# Mutating a nanobody against a DUF5626 protein

The target is a DUF5626 domain-containing protein from Lactobacillus crispatus.

Target sequence: MKRTLILLTSAIMSVSSITLINEKSYPTEVIATTTWKKGMPKRLIGNWRHRPDTLEIRKNSVYVMPDNGAAVSKTKRIISRRIKRNQYQYKVFWREGGSYTGKITIKHTKKGMYAVFEGTSYKKMRN

Starting nanobody, numbered sequentially along the chain: DVQLVESGGGLVQPGGSLRLSCAYSGSFYRLLAMDWYRQAPGKERELVAGIKIGSTNYADSTNYADSVKGRFTISRDSAKNTVYLQMNSLKPEDTAVYYCNAVALLRGALRAYWGQGTQVTVSS

The structures and binding effects described here may be plausible, but all are computed rather than measured.

## A112Y

The binder's Ala112, in CDR3, rests against the target's Trp94. What happens if it becomes tyrosine?

Result: Predicted binding is much weaker. The variant cannot be placed reliably on the target, so its contacts are unknown. A rigid ring may not fit where the methyl group sits.

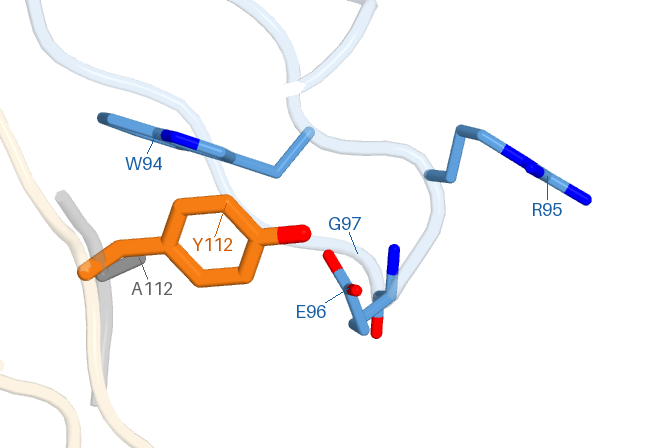
A112Y laid onto the template's pose near target Trp94 and Gly97, with the old side chain gray, the new one orange and target residues blue. Here and below, any dashes link polar atoms that lie close in one sampled model; the text counts only contacts that most of the models share.

## R107K and L110M

How do two conservative CDR3 mutations, R107K and L110M, affect the design?

Result: Predicted binding is essentially unchanged, and the template stays. In a shifted pose, Lys107 meets target Pro66, whereas arginine only grazes Ala70 to Val72. Met110 keeps leucine's contact with target Tyr90 and adds Trp94 and Tyr100, but the extra packing brings no net gain.

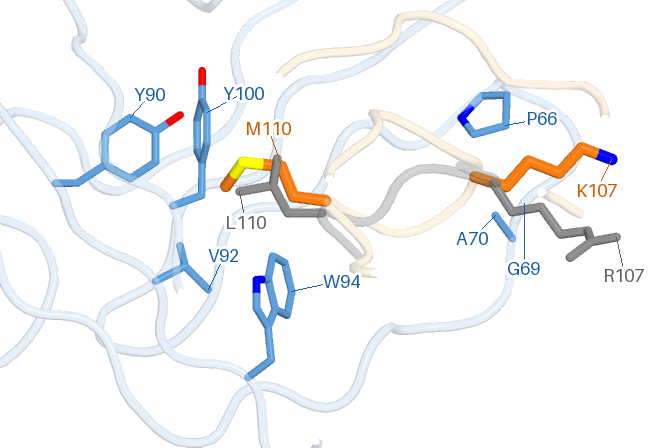
R107K and L110M with target Pro66, Tyr90, Trp94 and Tyr100.

## R111T

In CDR3, Arg111 lies against target Val72 and hydrogen-bonds to its backbone. What does a short threonine do here?

Result: Predicted binding is improved, and R111T enters the template. Thr111 gives up both interactions and only brushes target Trp94, so the contacts do not explain the gain.

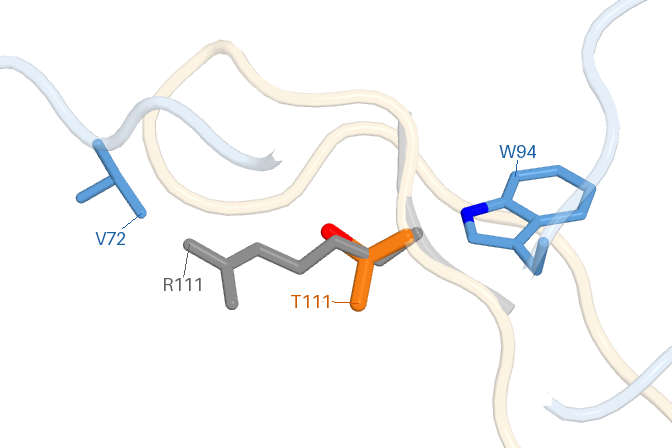
R111T beside target Val72 and Trp94.

## L32R and A112L

Leu32, in CDR1, touches target Tyr100 and Glu118. What follows when L32R is combined with A112L?

Result: The pair weakens predicted binding. Arg32 stays against Tyr100 and forms a salt bridge with Glu118, while Leu112 reaches target Glu96 as well as Trp94. These additions come in a different pose, which may offset their value; neither mutation can be blamed alone.

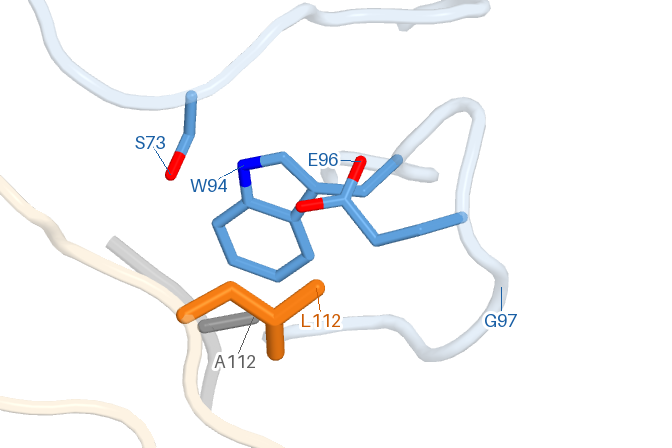
A112L near target Trp94 and Glu96, with the template laid onto the new pose.

## L32M and G108A

Gly108, in CDR3, shares a backbone hydrogen bond with target Val64. How does G108A fare alongside L32M?

Result: Predicted binding is sharply reduced. Met32 keeps leucine's partners, and Ala108 retains the hydrogen bond while also touching target Met65. The contacts offer no clear cause, though the loop may need glycine's flexibility, or position 32 leucine's shape.

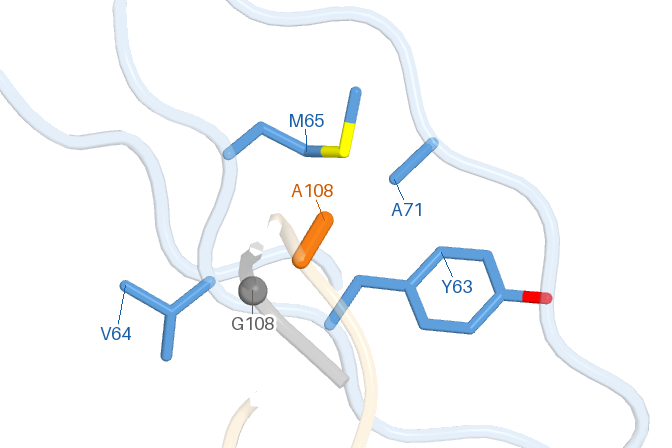
G108A beside target Val64 and Met65.

## T111F

Thr111 makes only glancing contact with target Trp94. What if phenylalanine takes its place?

Result: Predicted binding is weaker. The ring engages Trp94 no more than threonine does. Next door, the binder's Leu110 loses its backbone hydrogen bond to target Lys76 and its packing against Tyr100, suggesting that the mutation disturbs the loop.

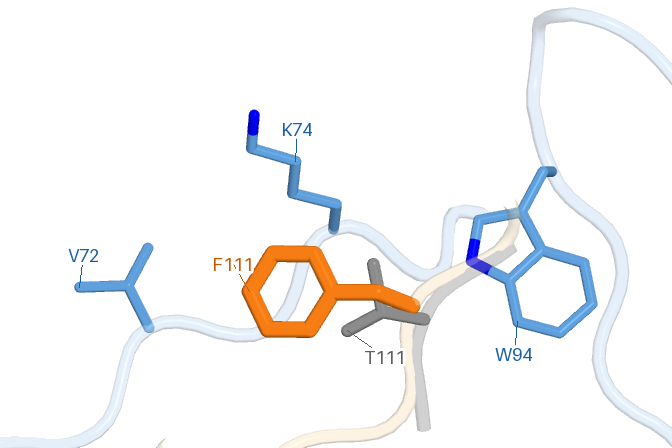
T111F near target Lys74 and Trp94, with the template laid onto the new pose.

## L32D and L105M

Leu105, in CDR3, leans on target Phe117. What comes of making it methionine while Leu32 becomes aspartate?

Result: Predicted binding is greatly reduced, and no reliable pose emerges. Aspartate plausibly sacrifices packing on target Tyr100 and repels Glu118, although L105M may also contribute.

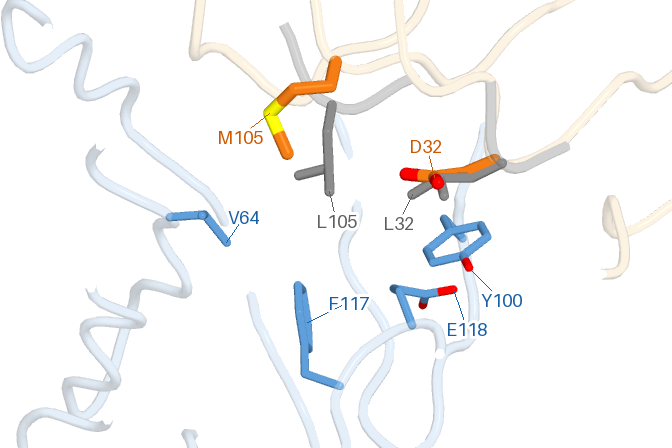
L32D and L105M laid onto the template's pose near target Tyr100, Phe117 and Glu118.

## Y58L and L110F

What happens when CDR2 loses a ring through Y58L and CDR3 gains one through L110F?

Result: Predicted binding is stronger, and both mutations join the template. Leu110 touches target Tyr90 and Tyr100; Phe110 adds Val62, Trp94 and Phe117, though the backbone bond to Lys76 goes. As the pose shifts, binder Gly108 and Trp114 gain hydrogen bonds to the target backbone, and Tyr37 loses one.

Position 58 has no consistent target contact before or after. Phenylalanine's fit among the target's aromatic rings is therefore the likelier cause, though it is not tested alone.

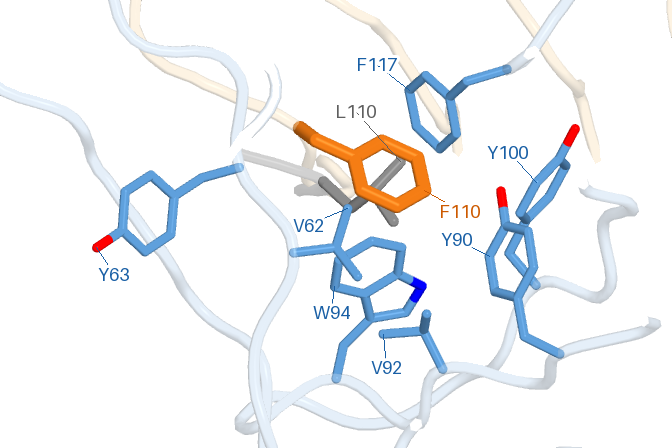
L110F among target Val62, Tyr90, Trp94, Tyr100 and Phe117.

## T111V

Valine resembles threonine, with a methyl in place of the hydroxyl. Does that matter at binder position 111?

Result: The variant has much weaker predicted binding. Both residues merely skim target Trp94, but the binder's framework Trp114 loses its hydrogen bond to the backbone of target Glu96. A hydrophobic residue at 111 may favor a different loop shape.

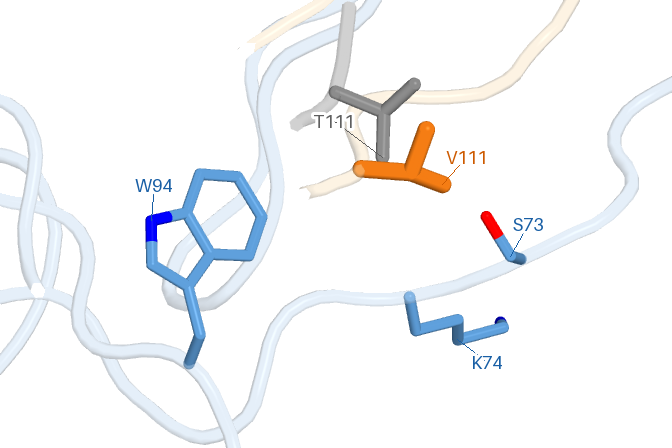
T111V near target Ser73, Lys74 and Trp94.

## L32R

What does L32R do on its own, placing a positive charge beside target Glu118?

Result: Predicted binding stays about the same, so the template keeps leucine. Arg32 preserves packing on target Tyr100 and makes the salt bridge. The pose shifts, however, and binder Gly108 loses its backbone bonds to target Val64 and Val72 while other bonds form. Gains and losses appear to cancel.

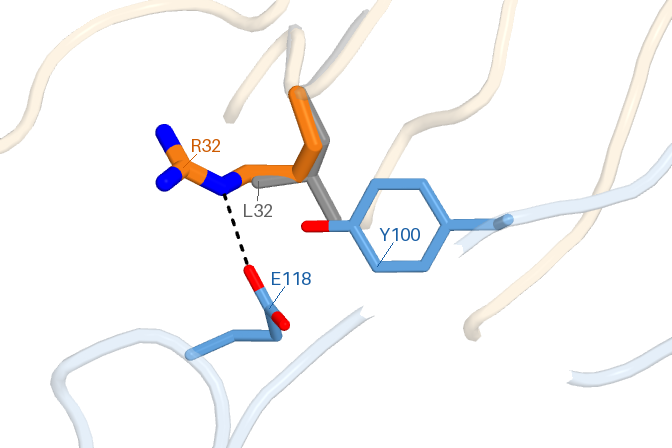
L32R with target Tyr100 and Glu118, the template laid onto the new pose.

## A112F

How does phenylalanine compare with the binder's Ala112 as a partner for target Trp94?

Result: Predicted binding is strongly reduced. Phe112 still touches Trp94, but binder Val103 no longer does, and Gly108 and Trp114 each lose a hydrogen bond, although Tyr37 regains one. As with tyrosine, a ring here seems to crowd the interface.

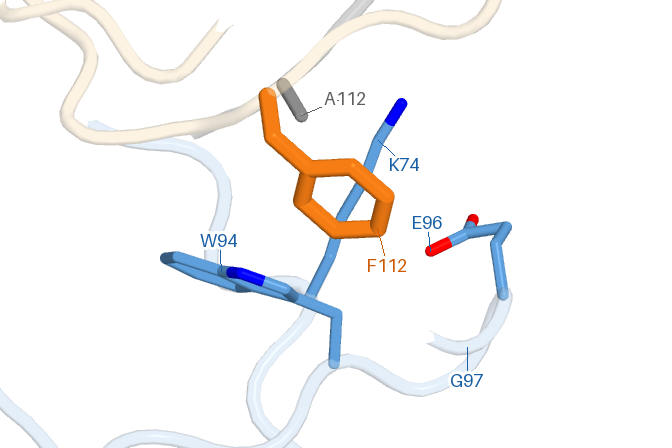
A112F beside target Trp94, Glu96 and Gly97.

## L32G

What if the binder's Leu32 loses its side chain altogether?

Result: Predicted binding is far weaker, with no dependable pose. Glycine cannot reproduce leucine's packing against target Tyr100 and Glu118, which suggests that this packing helps anchor CDR1.

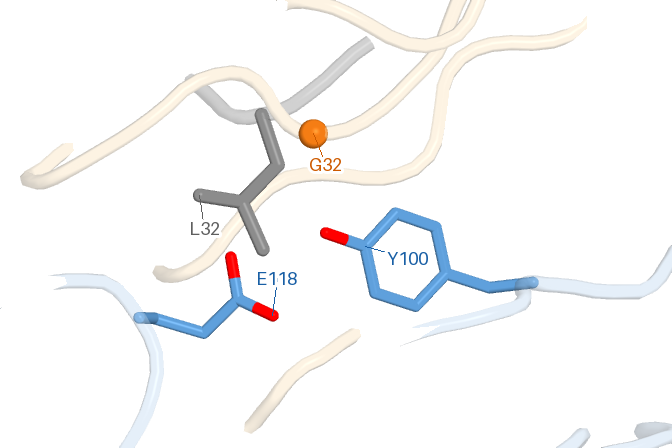
L32G beside target Tyr100 and Glu118.

## A109G and A112Q

Two CDR3 alanines change together, through A109G and A112Q. How does the design respond?

Result: Predicted binding drops steeply. Gly109, like alanine, scarcely meets target Val64 and Val72. Gln112 keeps the contact with target Trp94 and adds a hydrogen bond to the Gly97 backbone, but the pose shifts and binder Trp114 loses its bond to target Glu96. Glycine may loosen the loop, though the two effects cannot be separated.

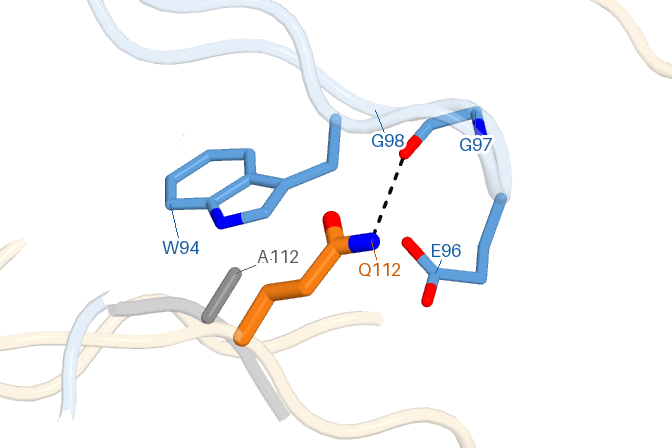
A112Q near target Trp94, Glu96 and Gly97.

## T111R and A112Q

What happens when A112Q is paired instead with T111R, which restores the starting arginine?

Result: Predicted binding is improved, and this variant becomes the template. Arg111 settles against target Ala71, whereas threonine only grazes Lys74 and Trp94. Gln112 retains alanine's packing on Trp94, bonds to the backbone of target Gly97 and uses its own backbone to bond with Ser73.

The pose shifts, restoring binder Tyr37's bond to target Ser99 at the cost of both Gly108 backbone bonds and Leu105's contact with target Phe117. Arg111 and Gln112 each appear in less favorable designs earlier, so their value probably depends on their neighbors.

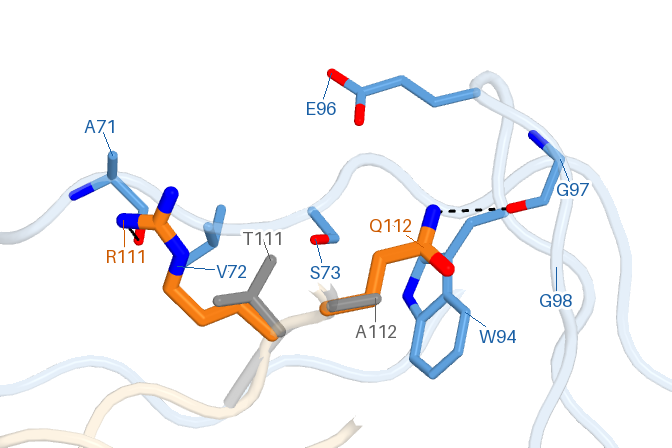
T111R and A112Q near target Ala71, Ser73, Trp94 and Gly97, with the previous template laid onto the new pose.

## K52L

Lys52, in CDR2, lies along target Tyr100 and hydrogen-bonds to the Thr101 backbone. What does leucine do in its place?

Result: Predicted binding is much reduced. Leu52 still contacts Tyr100, but its side chain cannot donate a hydrogen bond. The pose shifts, and binder Arg111 and Gln112 lose their links to target Ala71 and Ser73. Lysine's amino group probably helps hold the binder in position.

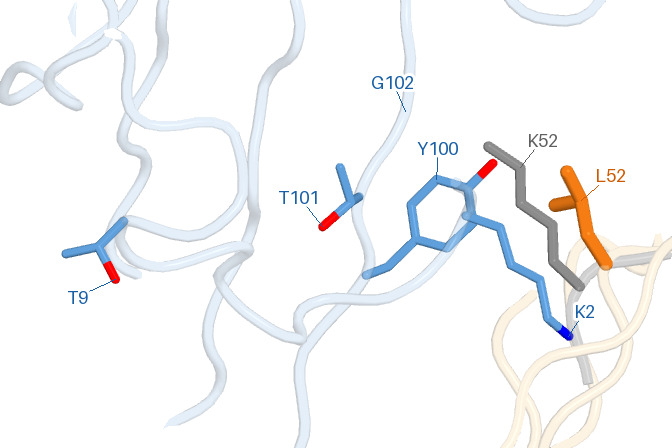
K52L beside target Tyr100, Thr101 and Gly102.

## Y58L, L110F and A112Q together

The best design carries Y58L, L110F and A112Q, with position 111 back to arginine. Its predicted binding is far stronger than the starting nanobody's, and its interface is modelled with confidence.

Final sequence: DVQLVESGGGLVQPGGSLRLSCAYSGSFYRLLAMDWYRQAPGKERELVAGIKIGSTNLADSTNYADSVKGRFTISRDSAKNTVYLQMNSLKPEDTAVYYCNAVALLRGAFRQYWGQGTQVTVSS

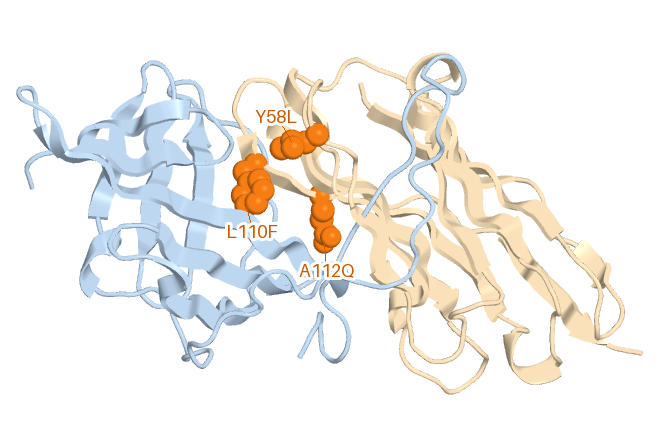
The final complex, with the target pale blue, the binder pale orange and side chains that differ from the start as orange spheres.

## What this target wants from a binder

The predictions favor covering the target's aromatic patch of Trp94, Tyr100 and Phe117. Phenylalanine at binder position 110 reaches all three, supported by nonpolar Val103, Ala33 and Leu32. Position 32 appears to need a side chain long enough to pack on target Tyr100, though a salt bridge from there offers no net benefit.

Around that patch, they favor hydrogen bonds to the target's backbone, supplied by binder Arg30, Tyr37, Lys52 and Gln112. Glutamine at 112 is favored in the company of Arg111 and Ala109.

They disfavor aromatic rings at binder position 112, valine or phenylalanine at 111, glycine at 32 and leucine at 52. L32D, G108A and A109G also merit caution, although each is seen only alongside another mutation.